The starting design was an 81-residue minibinder that lay against 4-diphosphocidyl-free surface of its target by way of a β-sheet and a helix; that target was 4-diphosphocytidyl-2-C-methyl-D-erythritol kinase from unclassified candidate division NC10.

Target sequence: MDELVISSPAKINLFLEVVGRRPDGFHEIESVMQQVDLCDQVHLRRSPRDIRVSVAGAELPPGRGNLAYKAAALILETAGHRGGVHIHLEKRIPVAGGLGGGSSNAAAVLVGLNRLYDLGQSRETLYTLGAQLGSDVPFFLSDGLAVATGRGEVLIPLSPWPPQWLVLANPGVPISTAWAYREASSKLTDWQRRATIHTFIAGGRLAWPPTWAFNRLEAVVLPHRGEVRALKALLREGGGSPVLMSGSGASLFAVVPDAGIGHALAARAQASGAFAAAVTTLPHNPILTAMA

Starting binder: MSEREEMNEMIRIALDIAEKNPKYEPIVLAEPDRVIVLLLPKKPGNSLEKILEEAKEVVKEYPNVTASKKKIFIRIIVRPQ

All structures here, like every gain, loss or tie in binding, were computed rather than measured.

The binder's first strand paired with a target strand, Val28 hydrogen-bonding backbone to backbone with target Leu155. Binder Ile27, Leu29, Leu38, Leu40 and Phe73 covered the target helix bearing Glu124, Tyr127 and Thr128, and binder Arg75 formed a salt bridge with that glutamate. From the binder's first helix, Ile11 reached target Ile156 and Ile201. Each candidate carried mutations of the best binder so far, the incumbent.

With phenylalanine in place of Ile27 and glycine in place of Ala30, the target was predicted to be engaged far better than by the starting design. On the first strand, Phe27 kept target Tyr127 but traded Thr128 and Ala131 for Pro138, Glu153 and Leu155. Backbone hydrogen bonds appeared from Gly30 to target Leu155 and from Val28 to target Glu153. The larger ring and the extended strand pairing may both have helped, and both mutations were kept.

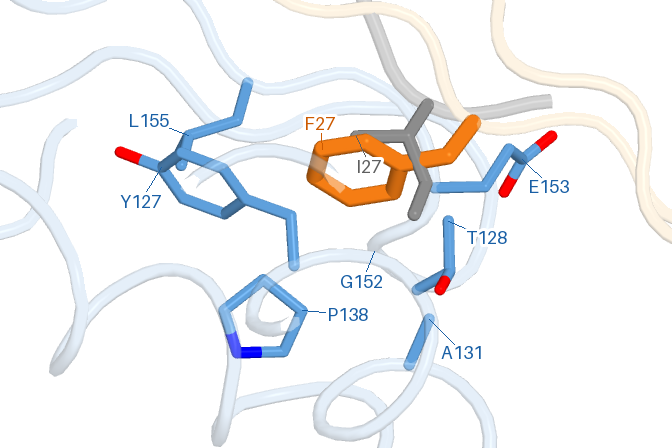
Phenylalanine (orange) in place of Ile27 (gray), with target Tyr127, Pro138, Glu153 and Leu155 (blue). Each close-up shows one of several predicted models, with close polar atoms joined by dashes; only those that persist from model to model count as bonds in the text.

Versus the incumbent, the candidate with leucine in place of Val28, proline in place of Ile36 and methionine in place of Arg75 was predicted to be much weaker. It found no reliable pose. Proline may have disrupted the second strand, and methionine could not preserve the salt bridge to target Glu124.

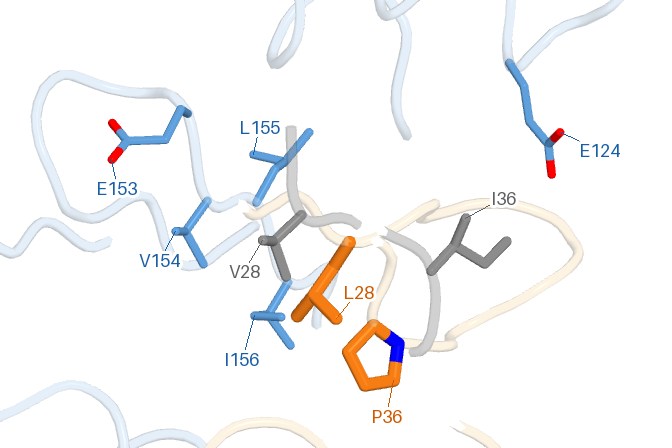
Leu28 and Pro36 overlaid on the earlier pose, with target Glu124 and Val154.

The predicted change in binding for tryptophan in place of Leu40 was an increase. This second-strand leucine had rested on target Gln132, whereas tryptophan also covered Thr128 and Ala131, suggesting that a broad ring suited this helix face. Trp40 was carried forward.

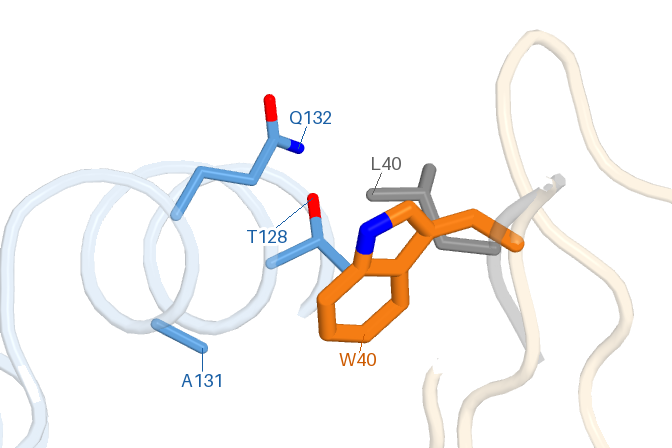
Tryptophan in place of Leu40, with target Thr128, Ala131 and Gln132.

In short, glutamine in place of Leu29 with phenylalanine in place of Arg75 meant far worse predicted binding. The candidate could not be placed with confidence. Plausibly it missed both the hydrophobic contact with target Tyr127 and the positive charge beside target Glu124.

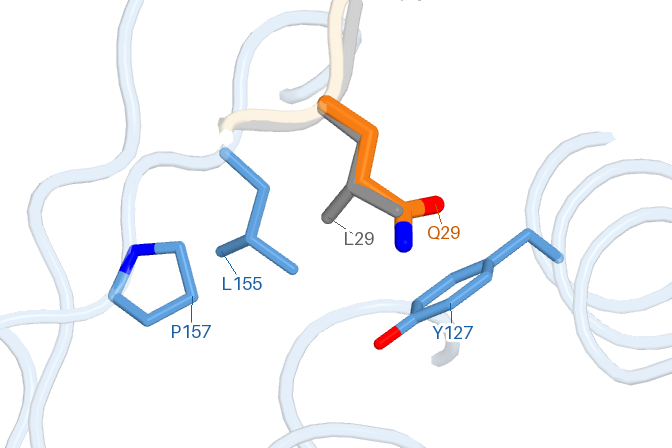
Gln29 overlaid on the earlier pose, with target Tyr127, Leu155 and Pro157.

What leucine in place of Phe27, proline in place of Gly30 and tyrosine in place of Phe73 did to modelled binding was reduce it. Leu27 no longer reached target Leu155, and Pro30, lacking an amide hydrogen, lost the backbone bond to that residue while touching target Ile156. A new hydrogen bond from Tyr73 to target Glu124 apparently did not compensate.

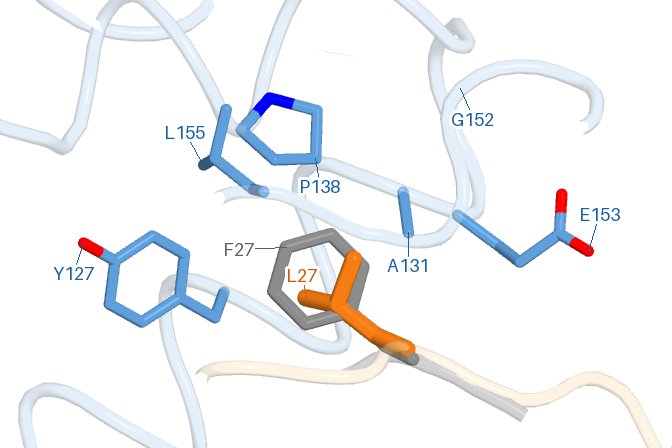
Leucine in place of Phe27, with target Tyr127, Pro138 and Leu155.

The computed verdict on glutamate in place of Arg4 and alanine in place of Gly30 was greatly reduced binding. In the first helix, Arg4 had leaned on target Ala202, while Glu4 only grazed the target. Binder Asn8 also lost its hydrogen bond to target His198, and Ile11 its contact with target Ile201. Ala30 kept the backbone bond and added contact with target Ile156. Either mutation could have loosened the helix.

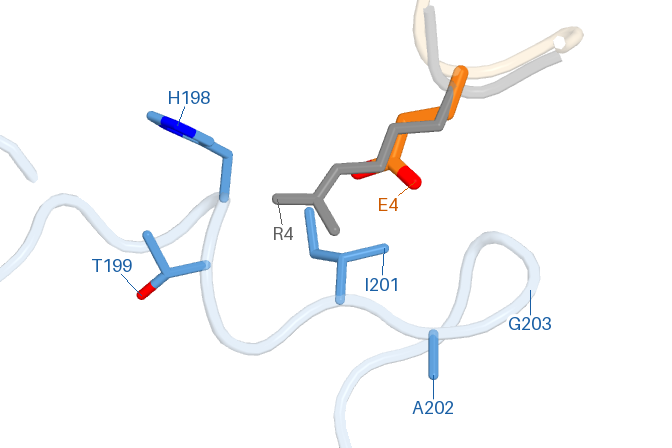
Glutamate in place of Arg4, with target His198, Ile201 and Ala202.

With histidine in place of Ile11, leucine in place of Val28 and asparagine in place of Trp40, predicted engagement was far poorer than the incumbent's. His11 and Leu28 retained their predecessors' contacts, but Asn40 scarcely reached the target helix. Losing the ring was one likely cost; setting polar histidine against target Ile156 and Ile201 may have been another.

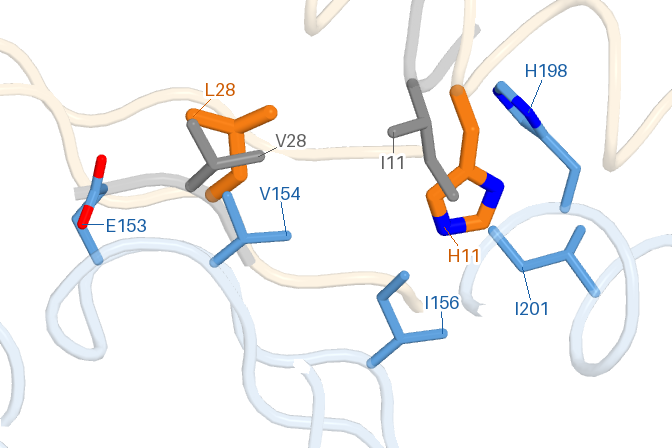
Leu28 and His11, with target Val154, Ile156 and Ile201.

Against the incumbent, the candidate with threonine in place of Val28 was predicted to bind about equally well. Threonine, similarly shaped and also β-branched, kept the backbone bonds to target Glu153 and Leu155 and the contact with target Val154. Valine stayed.

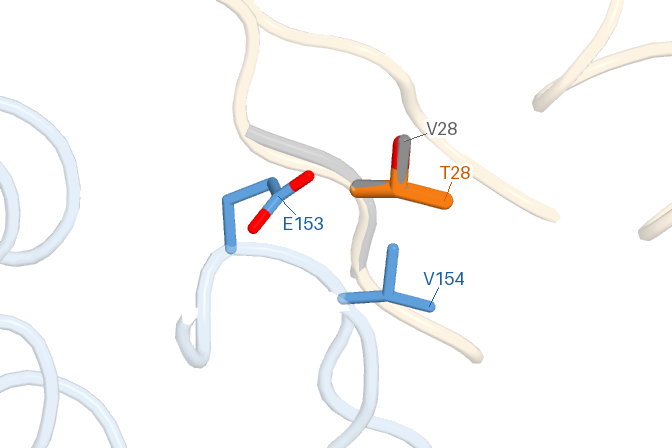
Threonine in place of Val28, with target Glu153 and Val154.

For asparagine in place of Arg4 and leucine in place of Gly30, the computed change in binding was a large decrease. No dependable pose emerged. Leucine may have crowded the strand pairing at target Leu155, and asparagine may have been too short to reach target Ala202.

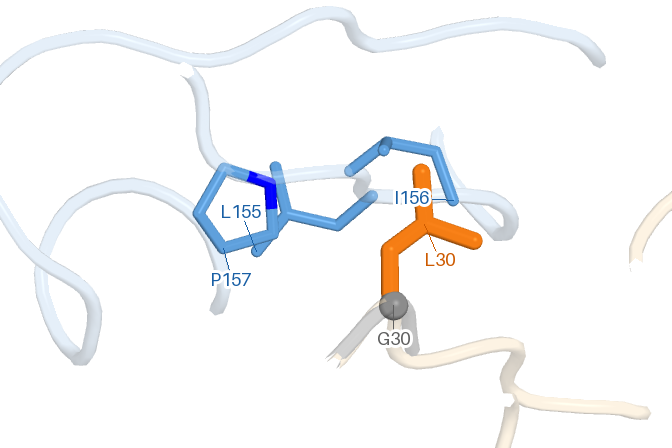
Leu30 overlaid on the earlier pose, with target Leu155, Ile156 and Pro157.

Put briefly, phenylalanine in place of Leu15, tyrosine in place of Leu38 and leucine in place of Phe73 gave much worse expected binding. Leu15 had only brushed target Val154, while Leu38 and Phe73 had both pressed against target Glu124. With the new pose uncertain, contacts could not identify the cause.

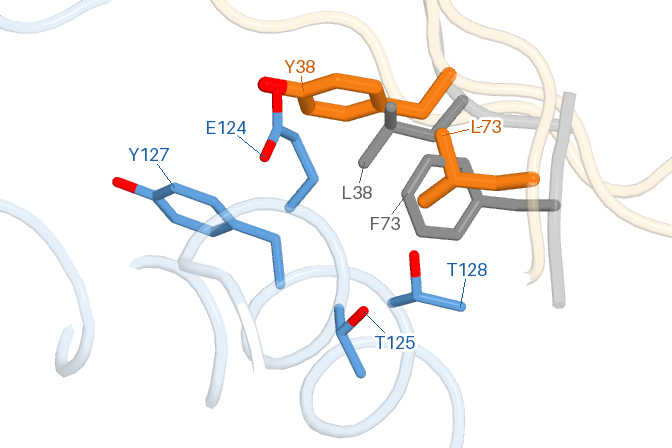
Leu73 and Tyr38, with target Glu124, Thr125 and Thr128.

The effect of glutamate in place of Phe73 and lysine in place of Arg75 was to improve predicted binding. From its loop, Glu73 kept the ring's contacts, added target Thr128, and hydrogen-bonded to the side chain and backbone of target Thr125. Lys75, on the fourth strand, preserved the salt bridge to target Glu124. Elsewhere, binder Glu31 paired with target Arg123, and binder Lys71 bonded to the backbone of target Thr78. This polar patch seemed to reward polar partners, and both mutations joined the incumbent.

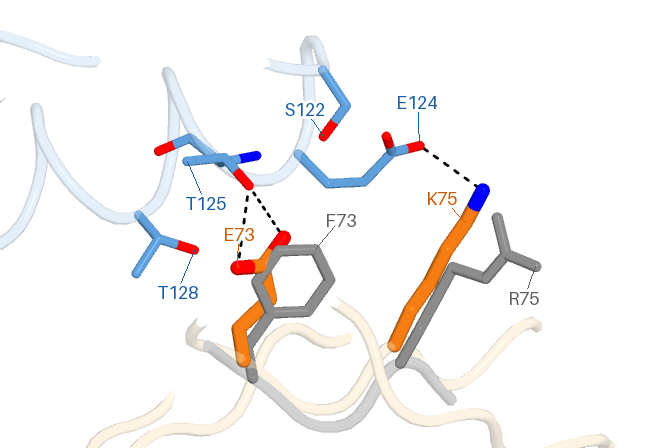
Glu73 and Lys75, with target Glu124, Thr125 and Thr128.

The verdict on aspartate in place of Glu31, alanine in place of Ile72 and threonine in place of Glu73 was sharply reduced binding in the prediction. No trustworthy pose was found. Each side chain became shorter, which may have cost the salt bridge to target Arg123, the loop's packing around target Thr78 and Leu129, and the bonds to target Thr125.

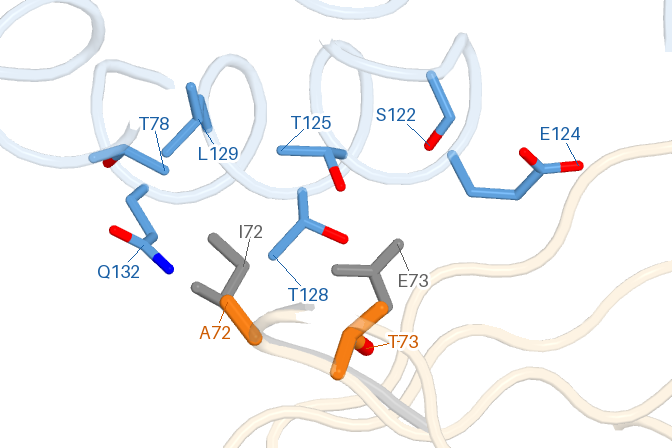
Ala72 and Thr73 overlaid on the earlier pose, with target Thr78, Thr125 and Leu129.

With leucine in place of Asn8, isoleucine in place of Val28 and valine in place of Ile77, the target was predicted to be held better than by the incumbent. Leu8 exchanged a hydrogen bond to target His198 for packing against His198, Ile201 and Ala202, and binder Arg4 gained contact with target Ile201. Ile28 kept valine's contacts, and position 77 had no lasting contact before or after. Better helix packing was a plausible explanation, though not an isolated one. All three mutations were retained.

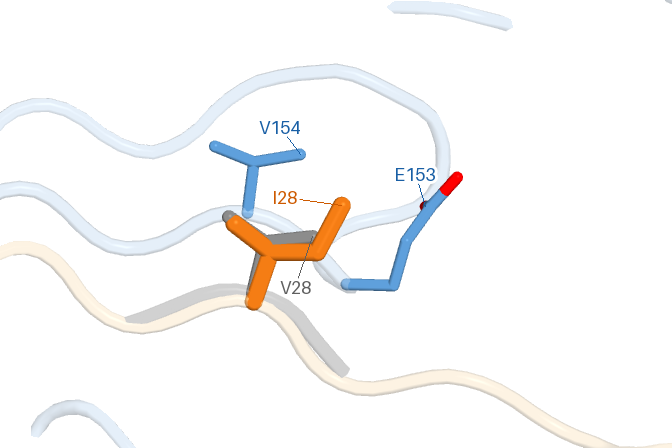
Isoleucine in place of Val28, with target Glu153 and Val154.

Next to the incumbent, the candidate with tyrosine in place of Leu38 and phenylalanine in place of Lys71 was modelled as far weaker. Its placement was uncertain. Leu38 had lain against target Glu124, and Lys71 against target Thr78. Tyr38 had now appeared twice without a reliable pose, suggesting excess bulk, though never as the sole mutation.

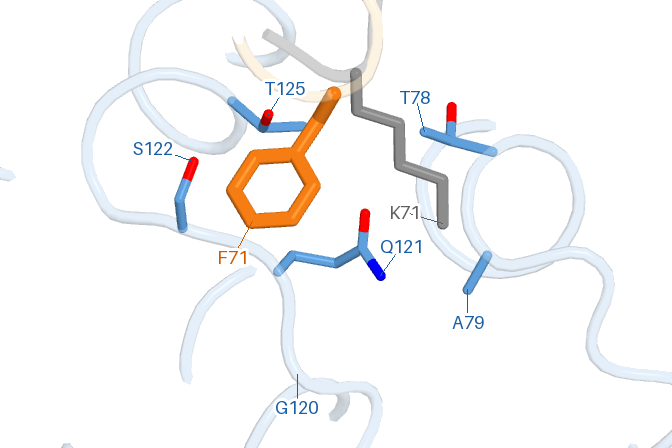
Phe71 overlaid on the earlier pose, with target Thr78 and Ala79.

The predicted change for leucine in place of Ile11, leucine in place of Lys69 and glutamine in place of Lys71 was a steep drop in binding. Ile11 had touched target Ile156 and Lys71 had bonded to target Thr78, while Lys69, on the third strand, had no stable partner on the target. No convincing pose resulted, leaving the cause open.

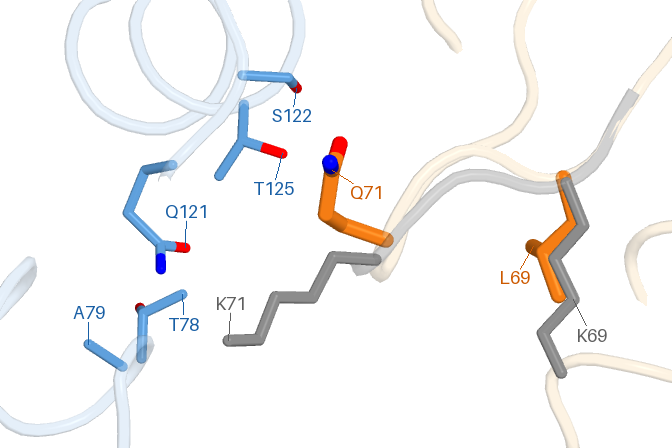
Gln71 and Leu69 overlaid on the earlier pose, with target Thr78 and Gln121.

The short account of histidine in place of Leu38 and tyrosine in place of Glu73 was far worse computed binding. His38 gained a hydrogen bond to target Thr128, and Tyr73 one to target Glu124. However, the bonds to target Thr125 vanished, as did the packing of Lys71 on target Thr78 and of Ile72 on target Thr128. The loop's fit may have mattered more than the new bonds.

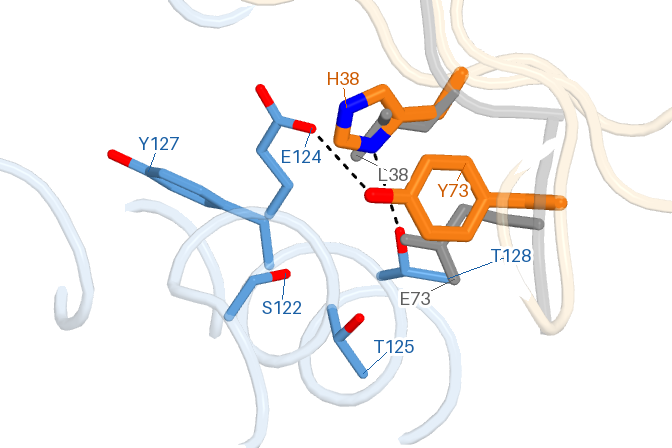
Tyr73 and His38, with target Glu124, Thr125 and Thr128.

What leucine in place of Pro26 and arginine in place of Leu29 did to predicted binding was lower it. On the first strand, Leu26 made firmer contact with target Glu153. Arg29 hydrogen-bonded to target Tyr127 and Ser142, but gave up leucine's packing on target Leu155 and Pro157 and brought positive charge near target Arg123. Lost packing and repulsion probably outweighed the gains.

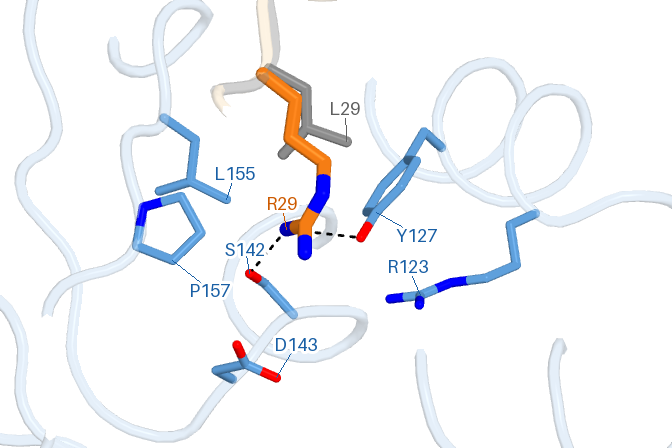
Arginine in place of Leu29, with target Arg123, Tyr127 and Ser142.

The best design overall therefore carried Leu8, Phe27, Ile28, Gly30, Trp40, Glu73, Lys75 and Val77. It had a confidently modelled interface and was predicted to bind far better than the starting design.

Final binder: MSEREEMLEMIRIALDIAEKNPKYEPFILGEPDRVIVLLWPKKPGNSLEKILEEAKEVVKEYPNVTASKKKIEIKIVVRPQ

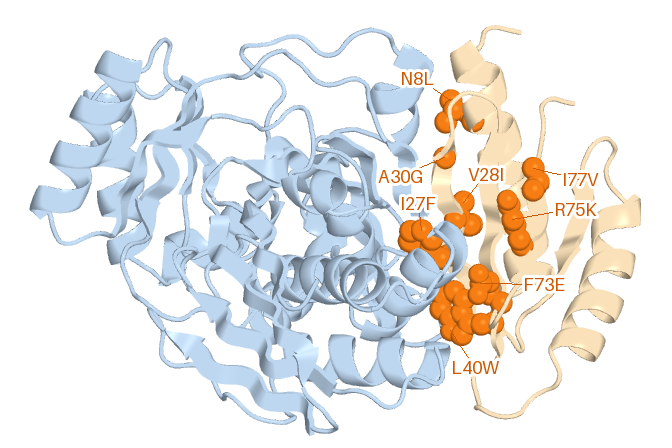
The final complex, with the target pale blue, the binder pale orange and side chains that differ from the start as orange spheres.

The predictions favored a binder strand paired with target Glu153 and Leu155 through positions 28 and 30. A β-branched residue at 28 and glycine at 30 suited that pairing, with phenylalanine at 27 and leucine at 29 packing on target Tyr127 and Leu155. Over the target helix they favored tryptophan at 40, the only gain traced to a single mutation, and leucine at 38. Nearby, the preferred binder set Glu31 against target Arg123, Glu73 against target Thr125, a positive residue at 75 against target Glu124, and Lys71 and Ile72 against target Thr78. On the binder's first helix, Arg4 and the hydrophobic Leu8 and Ile11 covered the patch formed by target Ile156, Ile201 and Ala202.

The predictions disfavored candidates with larger residues at 30, polar ones at 29, rings at 38, a small polar residue at 40, shorter side chains at 72 and 73, or no charge at 75, although each of these warnings rested on mutations made in combination.